Recognition of CyaY by an antibody Fv

A protein face built largely of β-strands offers a binder little to enclose, so recognition must be assembled from scattered nonpolar patches, polar side chains and exposed backbone. This site on the iron-sulfur cluster assembly protein CyaY of Azotobacter vinelandii posed that problem: how to cover aromatic and aliphatic surface while accommodating the acidic and basic groups among it.

Target sequence: MSLTEARFHELIDDLQQNVEDVFEDSDLDVDLENSAGVLSVRFENGSQLILSRQEPLRQLWLAARSGGFHFDYDEAGGRWICDASGDSLGELLARVTLEQIGEELEFPEL

Starting antibody Fv: VH: QVTLVESGGGVVQPGRSLRLSCAFSGFSLSEFVVGVGWIRQAPGKGLEWVAHIYWEDAKQYNPALKSRFTISRDNSKNTLYLQMNSLRAEDTAVYFCARIEWQNDFLFDYWGQGTTVTVSS VL: DIQMTQSPSFLSASVGDRVSITCKASQDIQHYVAWYQQKPGKAPKLLIFYASNLQSGVPDRFSGSGSGTDFTLTISSLQPEDFATYYCQQYYSTPWTFGQGTKLEIK

Modelled complex:
């Protein structure tokens, strides 16, 4: 079941806000920038996470040090699921953040 | 403007070693979500992935080549290297250097012209 | 390793024709396919990634489709500059592998 365009953008806006909130509520010194629907999280060590939207595919794309990850929204479960691995977005964000800056952060169910 | 220029190819005998270089400009490997890699093409054949390296020295190799080939970089010189040991006739190919970038799903978007390696007795 | 098999190996067509090149993966690779164009004596050029996404600067007469194991590159109205060899590539898992190529000749 595919999402409507409007619903897709609402879900992406919500997840990007949740991610921003996690980093803002942390004591980490990060630079958050959301421009043209792309969220960039730049860490003090110079590495980044980039969350972008692929509208025609109704997908969220995450670029991290370890590679690119593509997520479909699971409407029944209310979260984003990596198409290749089956990991949730929250699990992957926690993993890549730990890998990139050595910090253990908890992300909401995403 | 992104450019990549390979060098170091030549004619060598089997069992010898050769080091390829790729000088690039218009980007830096210290930039996030950028990488560079090597792809080769034997005469009259298709393309074969060799190895690539990301900005934080994360490396992946074609398993068939990993025992003999080593990818490395020098960020201060914007240069990628491929050390090729115990060369064999089947390593004869044009070796391309290419950039990996996040916006095109980490695929090779800019390529050099290639440098030719010929392994023959 | 995932094997990519292209069909046909050679294709001859006229300017203005619609042509299609197929690529079959040895296992389900979802959408993790790219297409490259290589002209004689030149490096390959990325055309399509993630099965159907058109790379920036590529003319819209090129399109990609498919998922799972069967993928197609289509040129909707062949131009003289499209004479080249075309390669598909999977990037679902390492080692990344390419199809054997399709040589497109224009009459």
């Amino acid at each position: 079941m595919s999402l409507t365009e409007a619903r897709f953008h609402e879900l992406i806006d919500d997840l990007q806000q949740n991610v921003e909130d996690v980093f803002e509520d942390s004591d980490l010194d990060v630079d958050l920038e959301n421009s043209a629907g792309v969220l960039s999280v730049r860490f003090e060590n110079g590495s980044q996470l980039i969350l972008s939207r692929q509208e025609p595919l109704r997908q969220l794309w995450l670029a991290a040090r370890s590679g690119g990850f593509h997520f479909d929204y699971d409407e029944a479960g209310g979260r984003w699921i990596c198409d290749a691995s089956g990991d949730s977005l929250g699990e992957l964000l926690a993993r890549v953040t730990l890998e990139q800056i050595g910090e253990e952060l908890e992300f909401p169910e995403l | 403007q992104v450019t990549l220029v390979e060098s170091g190819g030549g004619v060598v005998q089997p069992g010898r070693s050769l080091r390829l270089s790729c000088a690039f400009s218009g980007f830096s490997l210290s930039e996030f979500v950028v990488g560079v890699g090597w792809i080769r093409q034997a005469p009259g054949k298709g393309l074969e992935w060799v190895a690539h390296i990301y900005w934080e020295d994360a490396k992946q190799y074609n398993p068939a080549l990993k025992s003999r080939f080593t990818i490395s970089r020098d960020n201060s010189k914007n240069t990628l290297y491929l050390q090729m040991n115990s060369l064999r006739a089947e390593d004869t190919a044009v070796y391309f250097c290419a950039r990996i970038e996040w916006q095109n799903d980490f695929l090779f978007d800019y390529w050099g012209q290639g440098t030719t390696v010929t392994v023959s007795s | 390793d995932i094997q990519m098999t292209q069909s046909p190996s050679f294709l001859s067509a006229s300017v203005g024709d619609r042509v299609s090149i197929t690529c079959k993966a040895s296992q389900d690779i979802q959408h993790y396919v790219a297409w490259y164009q290589q002209k004689p004596g030149k490096a390959p050029k990325l055309l399509i990634f993630y099965a159907s996404n058109l790379q920036s600067g590529v003319p819209d007469r090129f399109s990609g489709s498919g998922s799972g194991t069967d993928f197609t590159l289509t040129i909707s109205s062949l131009q003289p500059e499209d004479f080249a060899t075309y390669y598909c590539q999977q990037y679902y898992s390492t080692p990344w592998t390419f199809g054997q190529g399709t040589k497109l000749e224009i009459k």

Every structure and binding outcome described here was computed rather than measured. Residues are numbered sequentially along each chain, not by an antibody convention, and those without a heavy-chain or light-chain label belong to CyaY. Each design was compared with its parent, the best variant up to that point.

Design 1. The light-chain H31K+N53E form was predicted to grip the target about as tightly as the starting parent, and was set aside. The lysine grazed L57, whereas the histidine had lacked a steady partner. The glutamate rested against L57, replacing faint contacts with Q54, L57 and W61. Elsewhere, heavy-chain E56 lost its salt bridge to R65 without evident net cost.

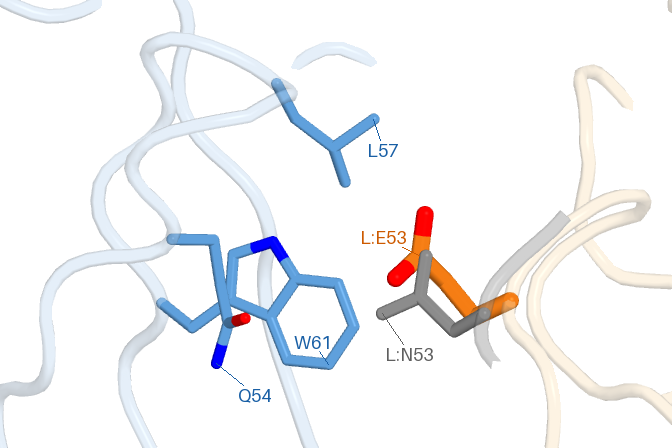
Light-chain N53E beside Q54, L57 and W61, with the old side chain gray, the new one orange and target residues blue. Each close-up shows one of several predicted models, with close polar atoms joined by dashes; the description keeps to bonds found in a majority of the models.

Design 2. Heavy-chain F32W rendered the modelled binder neither more nor less sticky, and the parent stood. The phenylalanine had lain against S47, Q48, I50 and A64. The larger tryptophan kept I50, reached V38 and hydrogen-bonded through its backbone to Q48. The salt bridge to R65 again disappeared, so gains and losses may have cancelled.

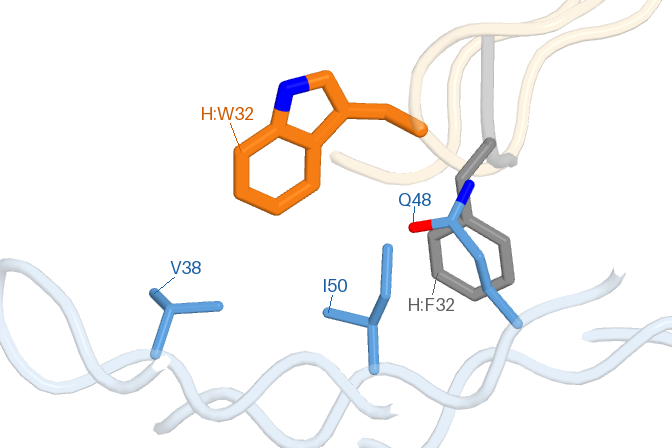
Heavy-chain F32W with V38, Q48 and I50, the old binder superimposed on the new pose.

Design 3. After heavy-chain F32S + light-chain H31R, predicted affinity improved, and this design became the parent. The serine kept S47 and exchanged the ring's other packing for a hydrogen bond to the Q48 backbone, suggesting that a small polar group suited this stretch of strand. The arginine made a new but marginal contact with L57. Neither mutation could be credited alone.

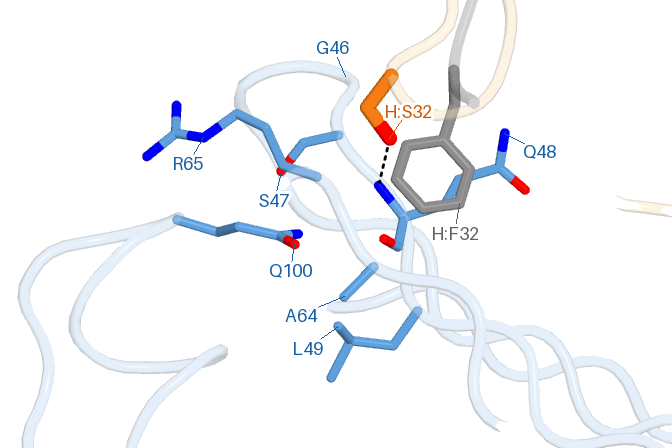
Heavy-chain F32S amid target residues including S47, Q48, A64 and R65.

Design 4. In the model, heavy-chain F106L + light-chain R31H appeared to leave the binder far worse at binding, and both were discarded. No reliable pose emerged to reveal new contacts. The phenylalanine had covered A63, G67 and G68, a patch with almost no side chains, which a flat ring may fit better than a branched leucine. Removing the arginine near L57 could also have contributed.

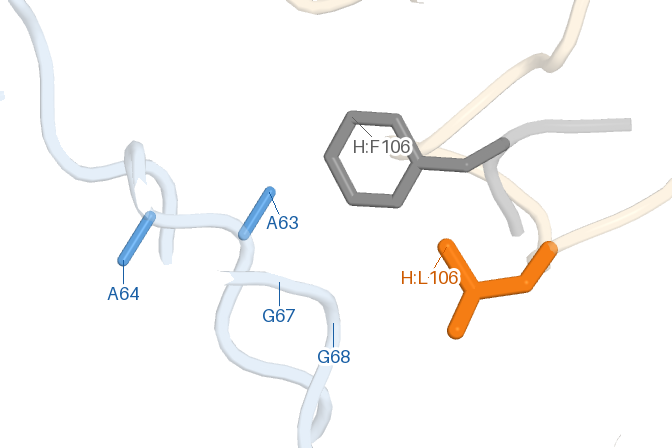
Heavy-chain F106L with A63, A64, G67 and G68.

Design 5. Given light-chain R31H+Y32W, the binder was expected to bind far worse, so the parent was retained. The tyrosine had packed against H70 and hydrogen-bonded to both H70 and D83, an arrangement that a bulkier ring without the hydroxyl might not reproduce. However, the new pose was uncertain, and the arginine replacement shared with design 4 remained a possible cause.

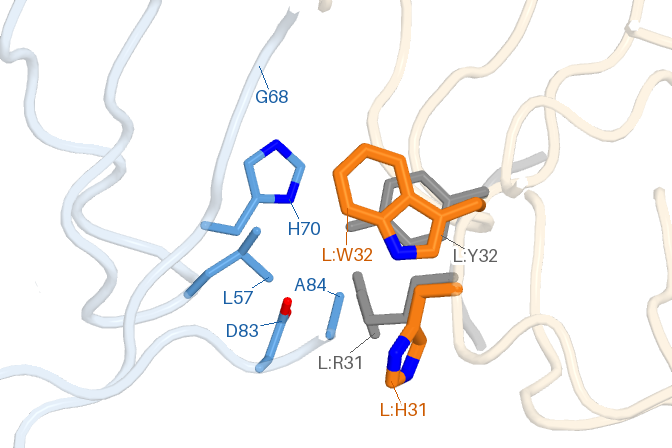
Light-chain R31H+Y32W with L57, G68, H70, D83 and A84.

Design 6. The heavy-chain E31N + light-chain F49E form was computed to hold the target about as tightly as the parent, and was not kept. The asparagine turned a glancing contact with Q48 into a hydrogen bond, while the new glutamate gave up most of the phenylalanine's contact with W61. A polar gain may have offset lost aromatic packing.

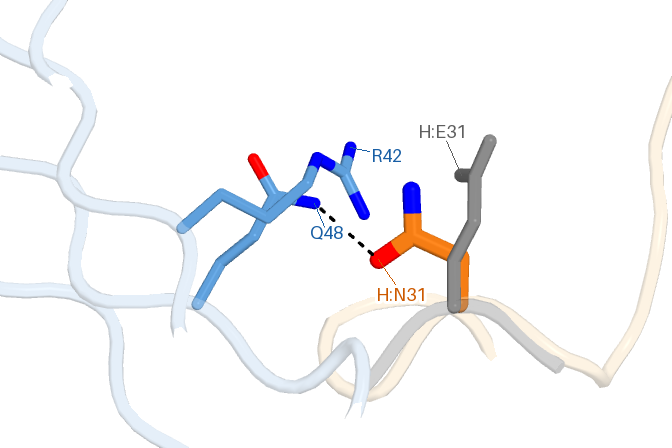
Heavy-chain E31N with R42 and Q48.

Design 7. Heavy-chain S32N left predicted stickiness essentially unchanged, and the serine stayed. The asparagine preserved the S47 contact and the hydrogen bond to the Q48 backbone, adding packing against Q48 and R65. Either small polar residue apparently served, and the extra contact brought no clear benefit.

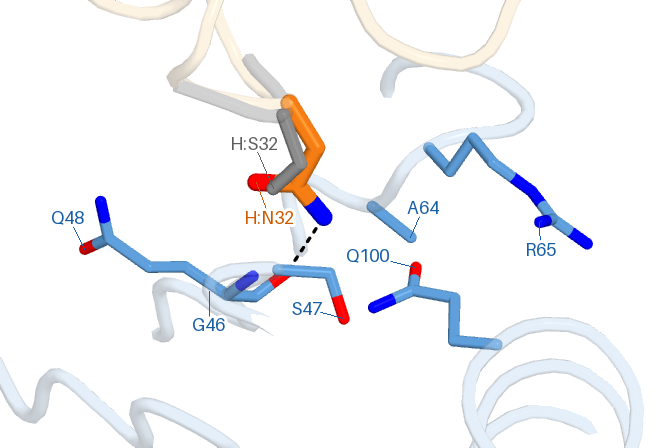
Heavy-chain S32N amid target residues including S47, Q48 and R65.

Design 8. Computed affinity after heavy-chain W55F + light-chain F49W was slightly reduced, and the pair was dropped. The smaller heavy-chain ring retained R65 and added S47, while the larger light-chain ring still lay against W61. Heavy-chain Y54 also gained a hydrogen bond to the A64 backbone. These contacts did not explain the decline.

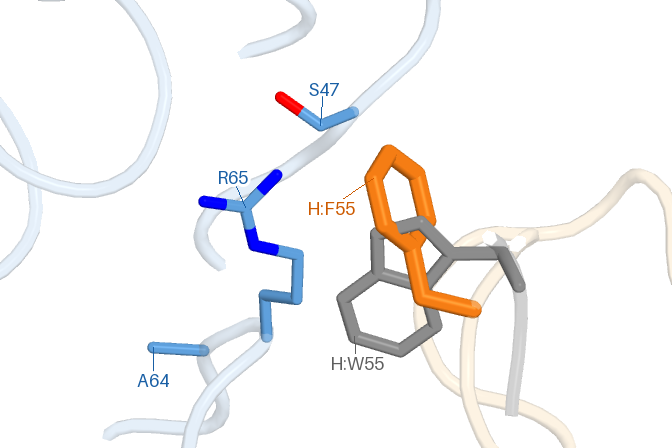
Heavy-chain W55F with S47, A64 and R65.

Design 9. Heavy-chain E31T + light-chain F49Y appeared to leave the modelled binder better at binding, and both passed into the parent. The threonine hydrogen-bonded to Q48, which the glutamate had only brushed, and the tyrosine preserved packing on W61. Nearby, heavy-chain V33 settled against I50. Unlike design 6, this pair gained the Q48 bond without surrendering an aromatic ring, which may explain the difference.

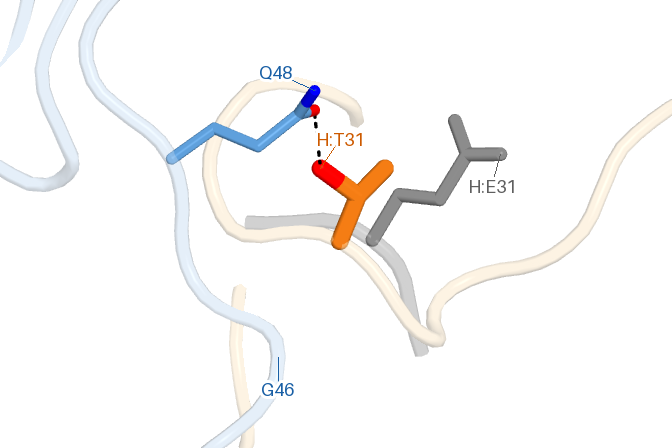
Heavy-chain E31T with G46 and Q48.

Design 10. With light-chain R31D+Y49F, the binder was predicted to bind far worse, and neither mutation was kept. The phenylalanine still met W61, but the aspartate lost the arginine's slight contact with L57. Hydrogen bonds vanished from heavy-chain T31 to Q48, light-chain Q30 to D83 and light-chain Y50 to Q59. Since earlier parents had tolerated this phenylalanine, the charge reversal seemed the likelier cause, although it was not isolated.

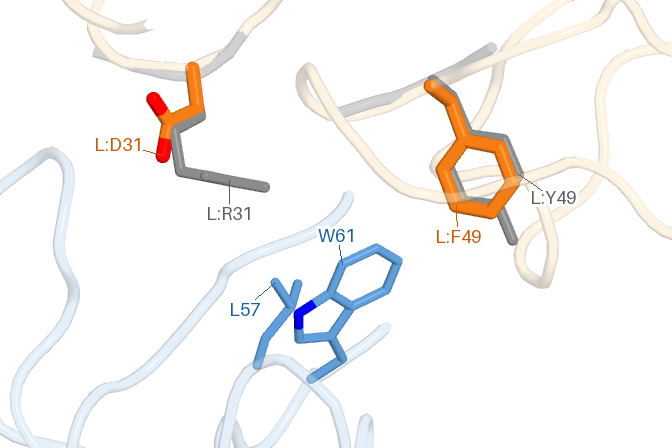
Light-chain R31D+Y49F with L57 and W61.

Design 11. The light-chain Q30K form was predicted to grip more tightly and became the parent. The glutamine had hydrogen-bonded to the D83 backbone, whereas the lysine only skimmed D83 and A84. Heavy-chain T31 also lost its bond to Q48. Direct contacts thus did not account for the gain, though longer-range attraction between the lysine and acidic D83 was plausible.

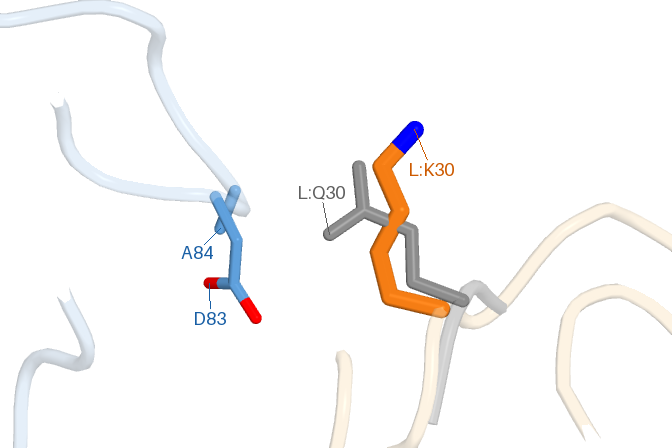
Light-chain Q30K with D83 and A84.

Design 12. Heavy-chain S30Y made the binder no more or less sticky in the prediction, and was not carried forward. Serine and tyrosine alike scarcely reached G46, suggesting that this position lay too near the rim for an added ring to matter.

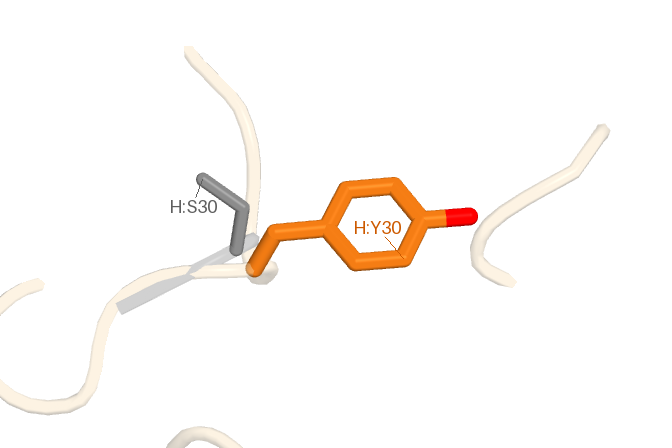
Heavy-chain S30Y, with no target residue close enough to be drawn.

Design 13. Modelled affinity after heavy-chain S30H + light-chain Y49V was reduced, leaving the parent in place. The histidine, like the serine, barely met G46, while the short valine lost the tyrosine's packing against W61. That loss was the more plausible cause, given the tolerance of the heavy-chain position in design 12.

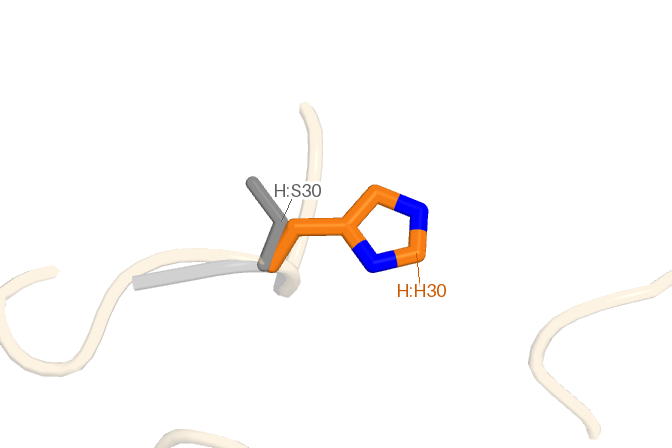
Heavy-chain S30H, with no target residue near enough to appear.

Design 14. In the model, heavy-chain F106Q + light-chain Y49W appeared to leave the binder far worse at binding, and both were rejected. The glutamine retained G67 and hydrogen-bonded to the backbones of A64 and G67, but forfeited packing on A63 and G68. The tryptophan stayed against W61, while heavy-chain D105 lost its packing on W61 and H70. Because the same tryptophan had accompanied only a slight decline in design 8, removal of the phenylalanine probably mattered more.

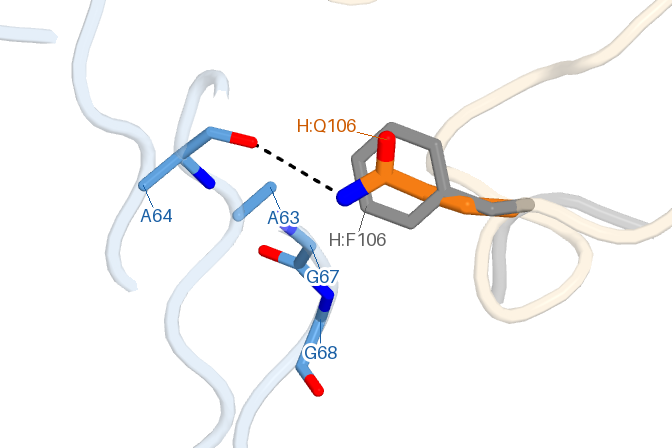
Heavy-chain F106Q with A63, A64, G67 and G68.

The best variant overall was design 11, carrying heavy-chain E31T+F32S and light-chain Q30K+H31R+F49Y. It was predicted to bind far better than the starting Fv, with a confidently modelled interface.

Final sequence: VH: QVTLVESGGGVVQPGRSLRLSCAFSGFSLSTSVVGVGWIRQAPGKGLEWVAHIYWEDAKQYNPALKSRFTISRDNSKNTLYLQMNSLRAEDTAVYFCARIEWQNDFLFDYWGQGTTVTVSS VL: DIQMTQSPSFLSASVGDRVSITCKASQDIKRYVAWYQQKPGKAPKLLIYYASNLQSGVPDRFSGSGSGTDFTLTISSLQPEDFATYYCQQYYSTPWTFGQGTKLEIK

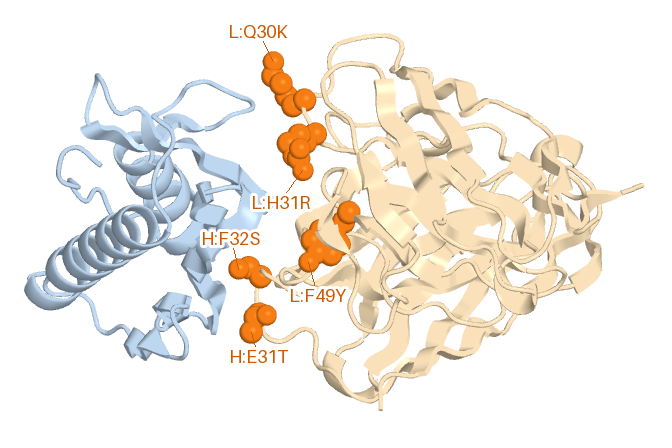
The whole final complex, with CyaY pale blue, the binder pale orange and side chains that differ from the start as orange spheres.

The predictions favored an aromatic core: heavy-chain F106 over A63, G67 and G68, light-chain Y32 bonded to H70 and D83, and light-chain Y49 against W61. Heavy-chain V33 and W102 covered I50, while heavy-chain D105 and light-chain Y50 engaged W61 and H70, although these binder positions were never varied. Around the core, the models preferred a small polar residue at heavy-chain 32 to meet the Q48 backbone, and positive charge at light-chain 30 and probably light-chain 31. Threonine was accommodated at heavy-chain 31, and bulk at heavy-chain 30 offered nothing. On the evidence of paired mutations, the predictions disfavored nonaromatic residues at heavy-chain 106, tryptophan at light-chain 32, valine or tryptophan at light-chain 49, and histidine or aspartate in place of light-chain R31.